Researcher: The target is a carrier domain-containing protein from Pseudomonadota, possibly just one domain of it, and the binder is a nanobody.

Target sequence: MNANQISQIAASVLYLDDVSAIDTGKSLFKEYGMSSLDFVDFTYELKAAANKEFDPDQLWPINTMMNNPSFYAAGAWTDEGRAELVRLFDGHASVPTAPGAEELYALFSVGYVEHRLRAL

Starting nanobody: QVQLQESGGGLVQPGGSLRLSCAASGRTLSRYNMGWFRQAPGKGREFVASITAIDGSTDYTDSVKGRFTISRDNAKNTMYLQMNNLKPEDTATYYCARFWPLTTRYTEANVAHWGQGTQVTVSS

In silico complex, binder last:
């Protein structure tokens, strides 16, 4: 799937009138307000359009990673956790040294989705 | 754009009750995981209660269980915190919070948007 097709699905799920309102570099979570329920709908539409099978946490694995004490402990990412974040965003974005949730959620763009779908 | 506005704080005697409200603009509150935090003078901001988007499941910090009830009214796009049997230890600024989507840990680190806060003072 290309960025234009992903943007069309995102605009539909978010009830935006015009797909041109989607900046492919802006976060669907942060800038466009995608909720948990919107994300589930978005994942469903992506799977159908791409004719692929994957779980929602394969598209956005941050919460699963934060629940893994090998990756996230005592309110911070471990060295191993940061290495997994770097691998996740490799070829799309650089990961801050000690990223907070806001900094990571800022990376969930149409560009990220296009990049991630190639790996799935 | 999300804006969260709390109301209903005030001065109350020990054993009294208050109901806090959190009104939201924009998208419907029922689509988001929401919660209440509080901050006493000289302390960090602590979790009080949460309510989930998917099924309305609630959670509470131990010190308020049985006394506080979180709820929401989808028609008014408003979340509430009913606080009964108030104690001086409940004195704090109370904040409503919207969590980042898909969060399973309702900590300060996972809050996407904070309200402005409303003061609750429990004093004789």
């Amino acid at each position: 799937m290309n960025a234009n097709q992903i943007s069309q699905i995102a605009a539909s799920v978010l009830y935006l009138d015009d797909v041109s309102a989607i900046d492919t570099g802006k976060s669907l979570f942060k800038e466009y307000g995608m909720s948990s329920l919107d994300f589930v709908d978005f994942t469903y539409e992506l799977k159908a359009a791409a004719n692929k099978e994957f779980d929602p946490d394969q598209l956005w694995p941050i919460n699963t990673m934060m629940n893994n004490p090998s990756f996230y402990a005592a309110g911070a990412w471990t060295d191993e956790g940061r290495a997994e974040l770097v691998r996740l965003f490799d070829g799309h974005a650089s990961v801050p040294t000690a990223p907070g949730a806001e900094e990571l959620y800022a990376l969930f763009s149409v560009g990220y989705v296009e990049h991630r779908l190639r790996a799935l | 754009q999300v804006q969260l506005q709390e109301s209903g704080g005030g001065l109350v005697q020990p054993g009294g009750s208050l109901r806090l409200s959190c009104a939201a603009s924009g998208r419907t509150l029922s689509r988001y995981n929401m919660g209440w935090f509080r901050q006493a003078p000289g302390k960090g901001r602590e979790f009080v209660a949460s309510i989930t988007a998917i099924d309305g499941s609630t959670d509470y910090t131990d010190s308020v269980k049985g006394r506080f009830t979180i709820s929401r009214d989808n028609a008014k796009n408003t979340m509430y915190l009913q606080m009964n049997n108030l104690k001086p230890e409940d004195t704090a600024t109370y904040y409503c919070a919207r969590f980042w989507p898909l969060t399973t840990r309702y900590t300060e680190a996972n809050v996407a948007h904070w309200g402005q806060g409303t003061q609750v003072t429990v004093s004789s």

Where do they meet?

Modeller: At a mostly helical site that includes the target's Phe29, its stretch from Gly33 to Asp41, and its Asn63, Asn67 and Tyr105. In the nanobody's CDR1 loop, Arg27 and Arg31 form salt bridges with target Asp38, while CDR3 lays Trp100, Pro101 and Leu102 against the site. Numbering is sequential along each chain. All structures and binding effects here are computed, so experiments might show something different.

Researcher: How does predicted affinity change with L102M?

Modeller: It falls, so the starting design stays. In CDR3, Leu102 hydrogen-bonds through its backbone to target Ser36 and Asn63 and rests against Ser36 and Phe39. Methionine keeps all that and also reaches target Val40, so the contacts don't explain the loss.

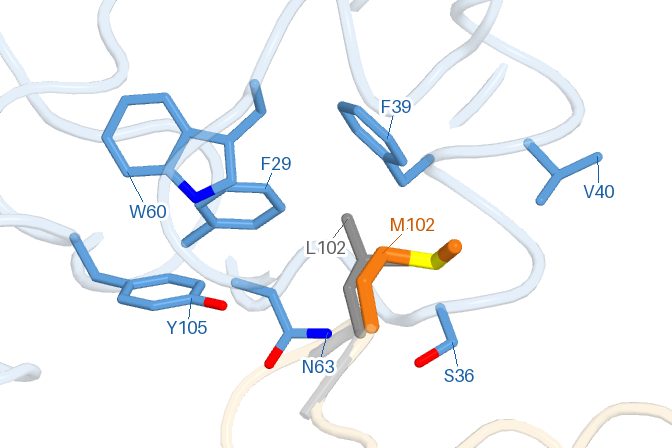
L102M, with the old side chain gray, the new one orange and target residues, including Ser36, Phe39, Val40 and Asn63, blue. Dashes in these pictures mark polar contacts in a single prediction; the description keeps to bonds found in a majority of the models.

Researcher: Suppose someone swaps in P101R. Is that an upgrade?

Modeller: No, a large predicted downgrade. The binder's Pro101 nestles against target Phe29, Ser35 and Tyr105, and its backbone hydrogen-bonds to that tyrosine. With arginine, no reliable binding arrangement emerges. A long, charged side chain probably fits poorly where a compact ring stiffens the loop.

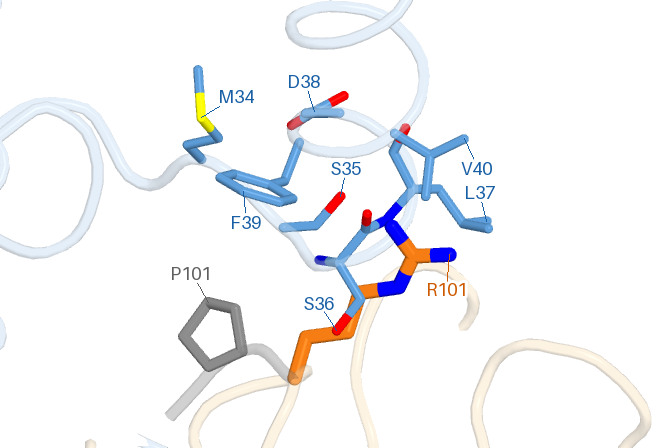
P101R laid onto the earlier design's pose, beside target residues Met34 through Val40.

Researcher: I only have budget for variants that improve binding. Does W100H qualify?

Modeller: It doesn't; predicted binding drops sharply. Trp100 in CDR3 lies against target Phe29, Lys30, Glu102 and Tyr105, whereas the histidine variant cannot be placed with confidence. Its smaller, more polar ring may be unable to cover that patch.

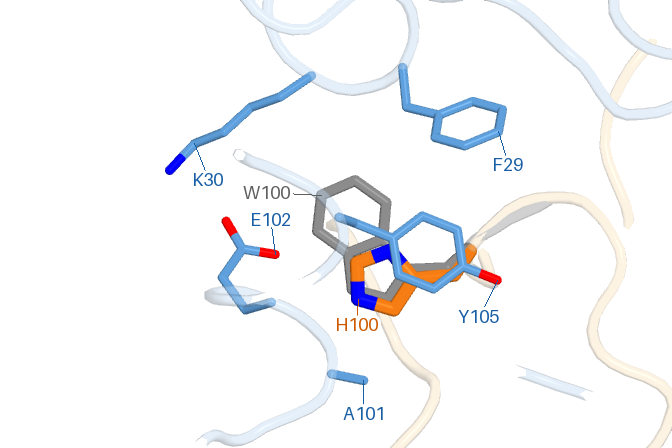
W100H with target Phe29, Lys30, Ala101, Glu102 and Tyr105.

Researcher: Does W100Y gain or lose affinity?

Modeller: It is predicted to lose a great deal. Tyrosine offers a bigger ring than histidine, yet again no convincing complex forms. Aromatic character alone seems insufficient, which suggests that the breadth of tryptophan's fused rings matters.

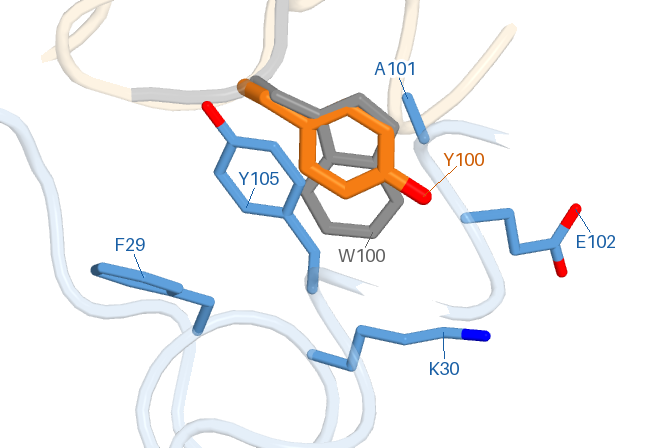
W100Y among target Phe29, Lys30, Ala101, Glu102 and Tyr105.

Researcher: What is the net effect of N33D?

Modeller: A net gain in predicted binding, making this the best design so far. Asn33 in CDR1 only grazes target Ser36, and aspartate has no lasting target contact in this design. The swap adds negative charge with little change in size, but the contacts don't reveal why it helps.

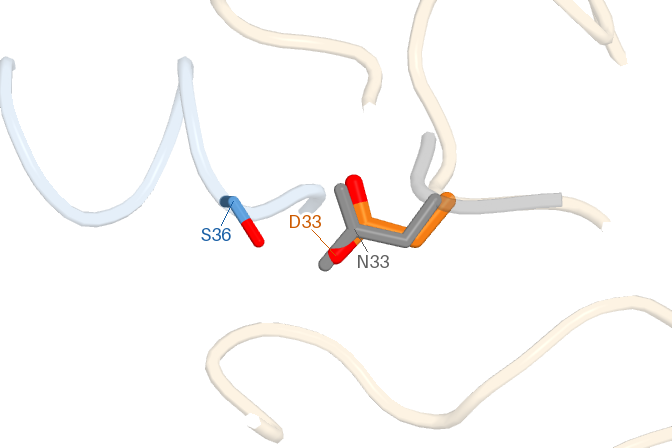
N33D near target Ser36.

Researcher: With N33D carried forward, does Y32N damage the interface?

Modeller: Yes, binding is expected to suffer. Tyr32 in CDR1 hydrogen-bonds to the backbone of target Gly33 and leans on Ser35. Asparagine keeps the Ser35 contact but loses the bond, probably for lack of reach. Binder Arg27 picks up a contact with target Tyr15, apparently too little to compensate.

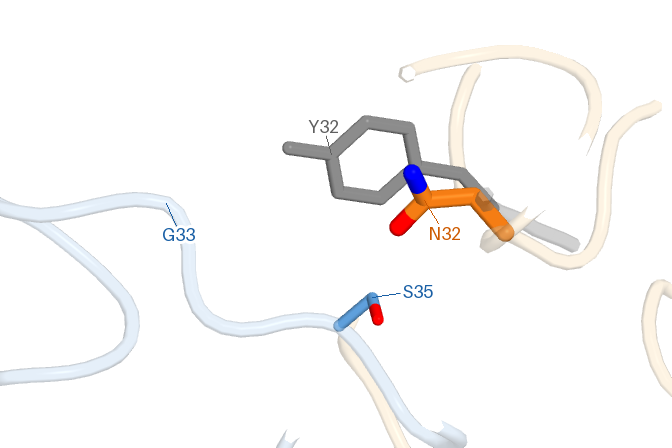
Y32N with target Gly33 and Ser35.

Researcher: Describe the change in predicted affinity from A109G.

Modeller: It holds about steady, so the swap isn't adopted. This CDR3 position only brushes target Ala101 with either residue, so the lost methyl group seems to contribute little.

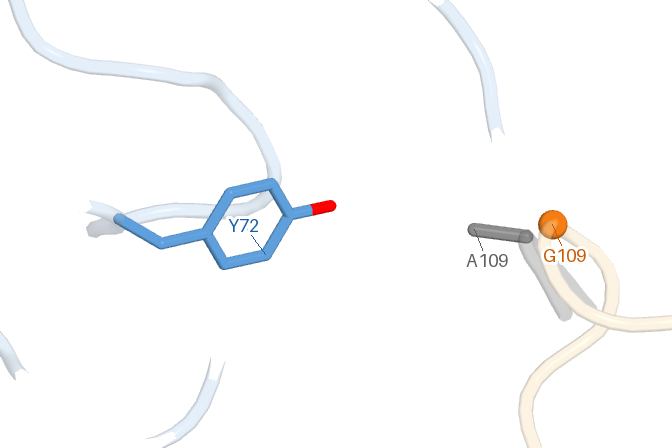
A109G with target Tyr72.

Researcher: Would T103I be an upgrade?

Modeller: No, more of a wash in the predictions, and the binder keeps Thr103. Both residues are branched near the backbone, and both merely skim target Asn63 and Tyr105. Binder Arg27 gains a hydrogen bond to the backbone of target Leu14, without evident benefit.

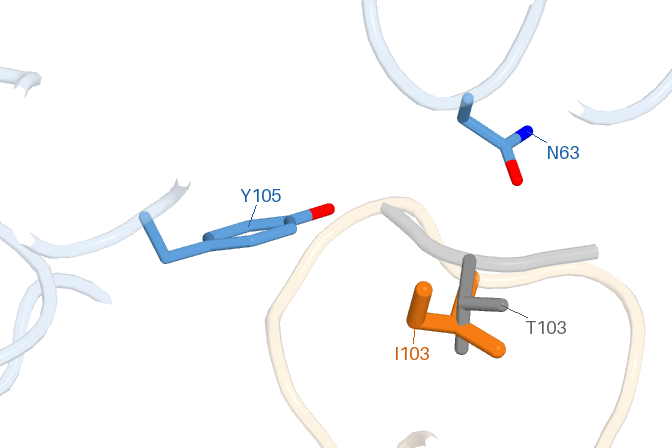
T103I beside target Asn63 and Tyr105.

Researcher: Does T52S/Y106F/A109G qualify for my budget?

Modeller: It qualifies; predicted binding goes up, and all three swaps join N33D in the best design so far. Binder positions 52, in CDR2, and 106, in CDR3, have no stable target contact before or after, and 109 still only brushes target Ala101. The gains appear elsewhere: binder Asp33 hydrogen-bonds to target Ser36, binder Ile54 settles against that same serine, and binder Arg105 meets target Met66. The loops may be seating differently, but no single swap can take the credit.

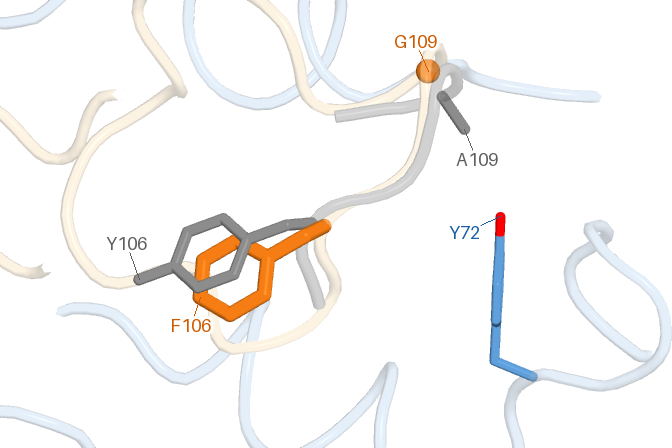
A109G and Y106F with target Tyr72.

Researcher: Tell me whether S30D/D33S/P101R gains or loses affinity.

Modeller: It loses heavily in the predictions, with no dependable bound structure. Beforehand, binder Ser30 lightly touches target Leu37, binder Asp33 bonds to target Ser36, and binder Pro101 fits against target Phe29, Ser35, Ser36 and Tyr105. P101R is the natural suspect, given its effect alone, though the CDR1 swaps may contribute.

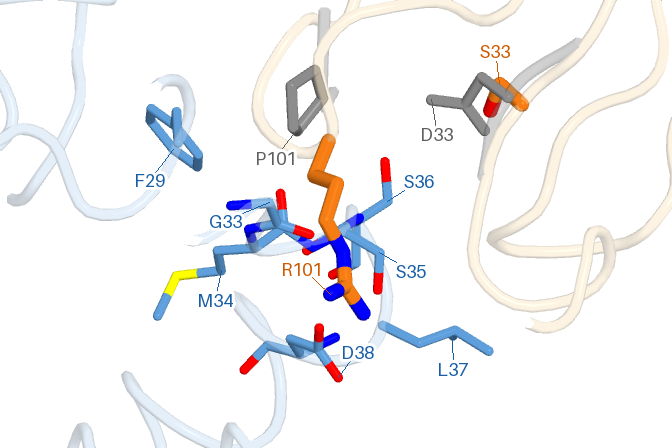
P101R and D33S laid onto the earlier design's pose, with target Phe29 and Gly33 through Asp38.

Researcher: What is the net effect of L102S on the best design so far?

Modeller: A net loss in modelled binding. Serine touches and hydrogen-bonds to target Asn63, but gives up leucine's backbone bond to Ser36 and its packing against Ser36 and Phe39. Binder Arg105 also leaves target Tyr72, while binder Arg31 and Ile54 gain contacts with target Ser36 and Val40, respectively. A small polar residue probably leaves the greasy surface around Phe39 poorly covered.

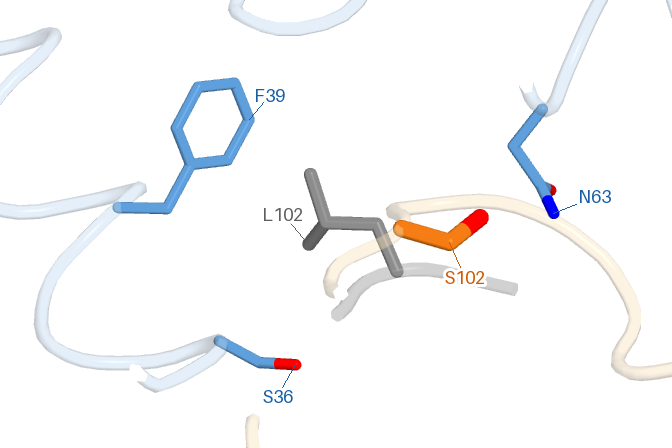
L102S with target Ser36, Phe39 and Asn63.

Researcher: Can you tell me whether Y32L/T103S/G109P damages the interface?

Modeller: Yes, predicted binding suffers badly. The binder's Leu32 loses tyrosine's hold on target Gly33 and Ser35, while its Ser103 and Pro109 make only glancing contact. Binder Arg31 also loses a backbone bond to target Ser35 and a salt bridge to Asp41, and binder Trp100 parts from target Phe29. Both loops seem disturbed, though the blame can't be divided among the swaps.

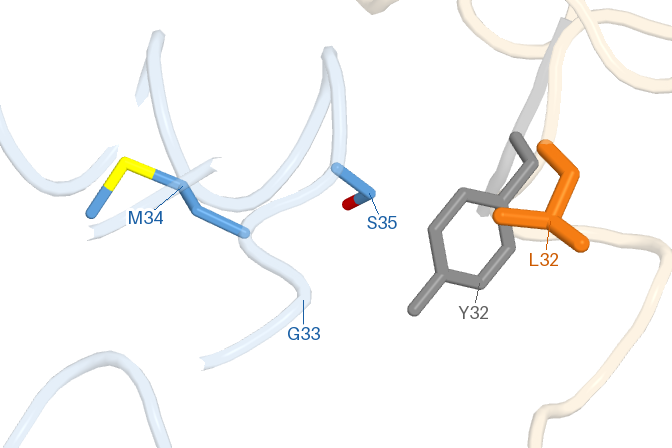
Y32L with target Gly33, Met34 and Ser35.

Researcher: What happens to predicted affinity with W100A?

Modeller: It falls steeply. The binder's Trp100 now spans target Phe29, Lys30, Ala101, Glu102 and Tyr105, and trimming it to a methyl group leaves no trustworthy complex. Like histidine and tyrosine, alanine presumably offers too little surface.

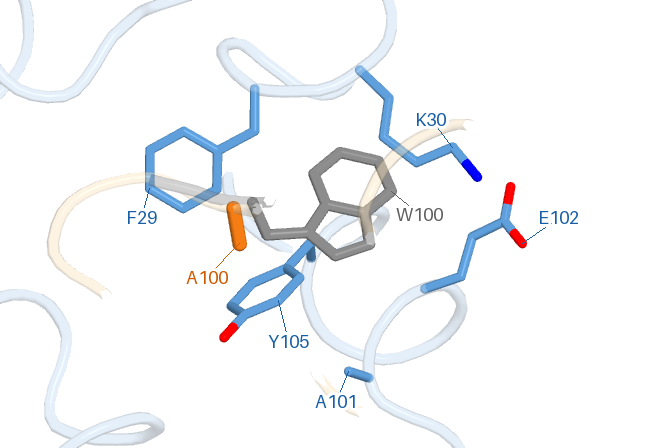
W100A facing target Phe29, Lys30, Ala101, Glu102 and Tyr105.

Researcher: Suppose Y32I goes in. Is that an upgrade?

Modeller: No, a predicted downgrade. Isoleucine keeps neither the bond to target Gly33 nor the contact with Ser35, and binder Pro101 slips off target Ser36. Asparagine, leucine and isoleucine all lose that bond, suggesting this position needs tyrosine's long reach and polar tip.

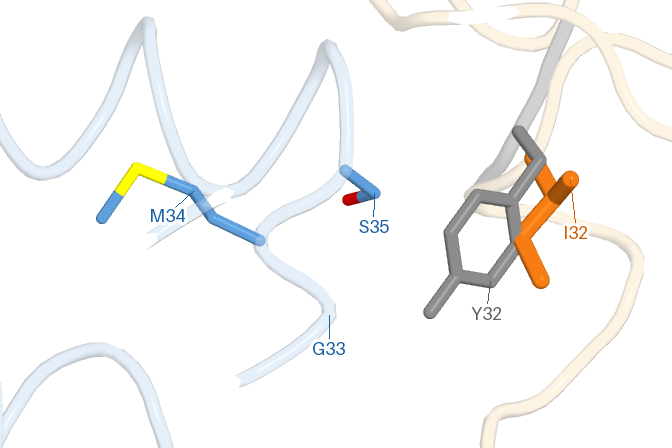
Y32I beside target Gly33, Met34 and Ser35.

Researcher: Does T103S alone earn a place in my budget?

Modeller: It doesn't; computed binding goes down. Serine skims target Asn63 and Tyr105 just as threonine does, so the contacts offer no explanation. Since isoleucine is tolerated here, a branched side chain may help shape CDR3.

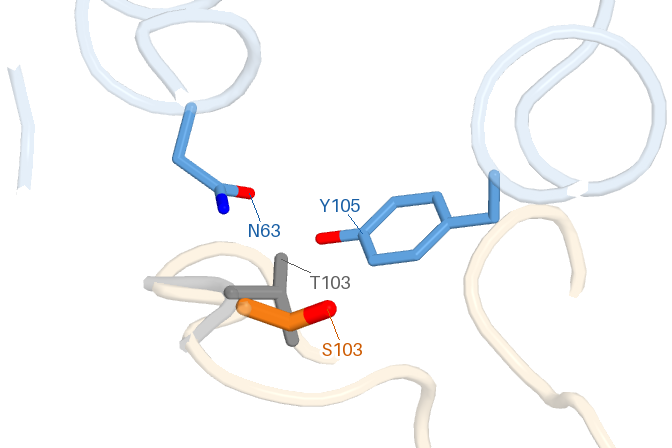
T103S with target Asn63 and Tyr105.

Researcher: On the best design so far, does L102M gain or lose affinity?

Modeller: It gains predicted affinity and is carried forward. Methionine preserves leucine's contacts with target Ser36, Phe39 and Asn63 and adds Val40. Binder Arg31 gains backbone-to-backbone hydrogen bonds with target Ser36 and Leu37, although binder Pro101 loses touch with Ser36. The same swap reaches Val40 in the starting design and fares worse, so that contact alone can't be the reason. The swaps adopted in between probably change how the flexible methionine is accommodated.

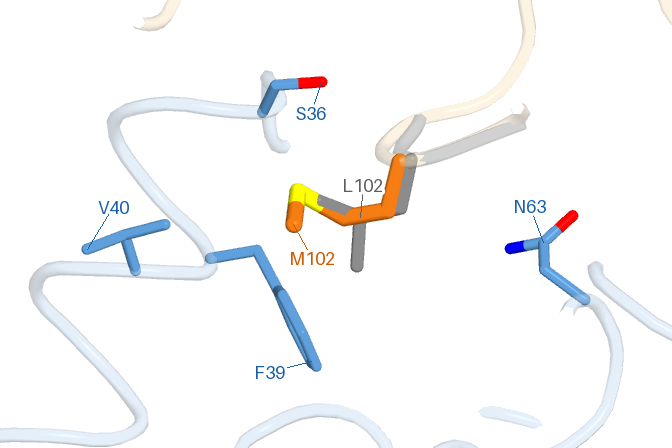
L102M with target Ser36, Phe39, Val40 and Asn63.

Researcher: What is the net effect of adding R105F?

Modeller: Essentially none is predicted, so arginine stays. In CDR3, Arg105 lies against target Met66 and Tyr72, while phenylalanine lies against Met66 and Asn67. That looks like an even trade, suggesting that packing matters more here than charge.

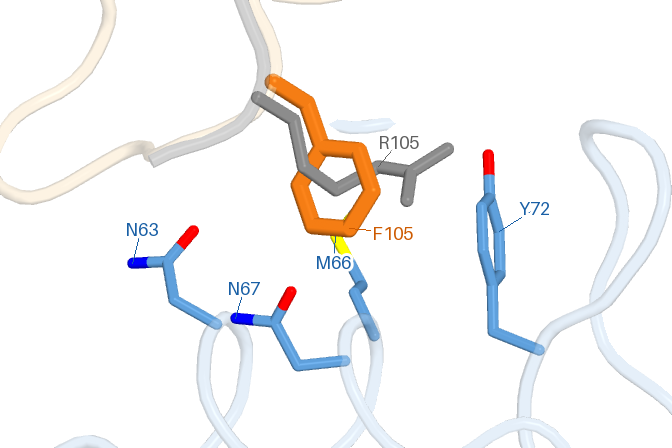
R105F with target Asn63, Met66, Asn67 and Tyr72.

Researcher: Does D33N damage the interface?

Modeller: Yes, binding is expected to suffer greatly. The binder's Asp33 hydrogen-bonds to target Ser36, but asparagine hardly reaches it, and binder Ile54 loses its contact with that serine too. A carboxylate is generally a stronger hydrogen-bond acceptor than an amide. Still, aspartate also helps before that bond appears, so its charge or an effect on loop shape may matter as well.

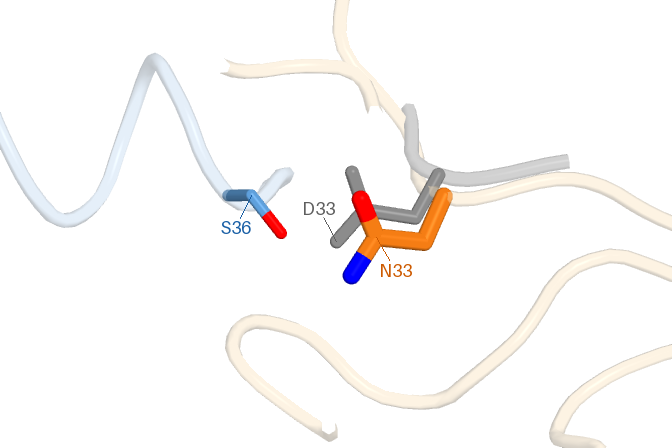
D33N near target Ser36.

Researcher: Which design is best overall?

Modeller: The one carrying N33D/T52S/L102M/Y106F/A109G. It is predicted to bind far better than the start, and its interface is modelled with confidence.

Final nanobody: QVQLQESGGGLVQPGGSLRLSCAASGRTLSRYDMGWFRQAPGKGREFVASISAIDGSTDYTDSVKGRFTISRDNAKNTMYLQMNNLKPEDTATYYCARFWPMTTRFTEGNVAHWGQGTQVTVSS

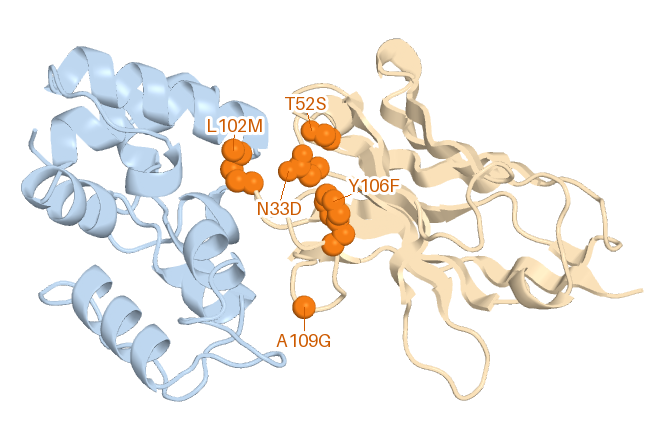
The whole final complex, with the target pale blue, the binder pale orange and side chains that differ from the start as orange spheres.

Researcher: So what does this target want from a binder?

Modeller: In CDR3, the predictions favor a broad tryptophan at 100 and a compact proline at 101, both against target Phe29 and Tyr105. They favor a hydrophobic side chain at binder position 102, beside target Phe39: leucine in the starting context, methionine once the other swaps are present.

In CDR1, they favor Tyr32 for reaching the backbone of target Gly33, and Asp33 beside target Ser36. The binder's Arg27 and Arg31 pair with target Asp38, Arg31 also with Asp41, and binder Thr104 bonds to target Asn67, though no swap tests those residues. Binder position 105 accepts arginine or phenylalanine, and T52S/Y106F/A109G helps as a group, apparently indirectly.

The predictions argue against shrinking the binder's Trp100, putting arginine at 101 or serine at 102 or 103, shortening Tyr32, or returning Asp33 to asparagine.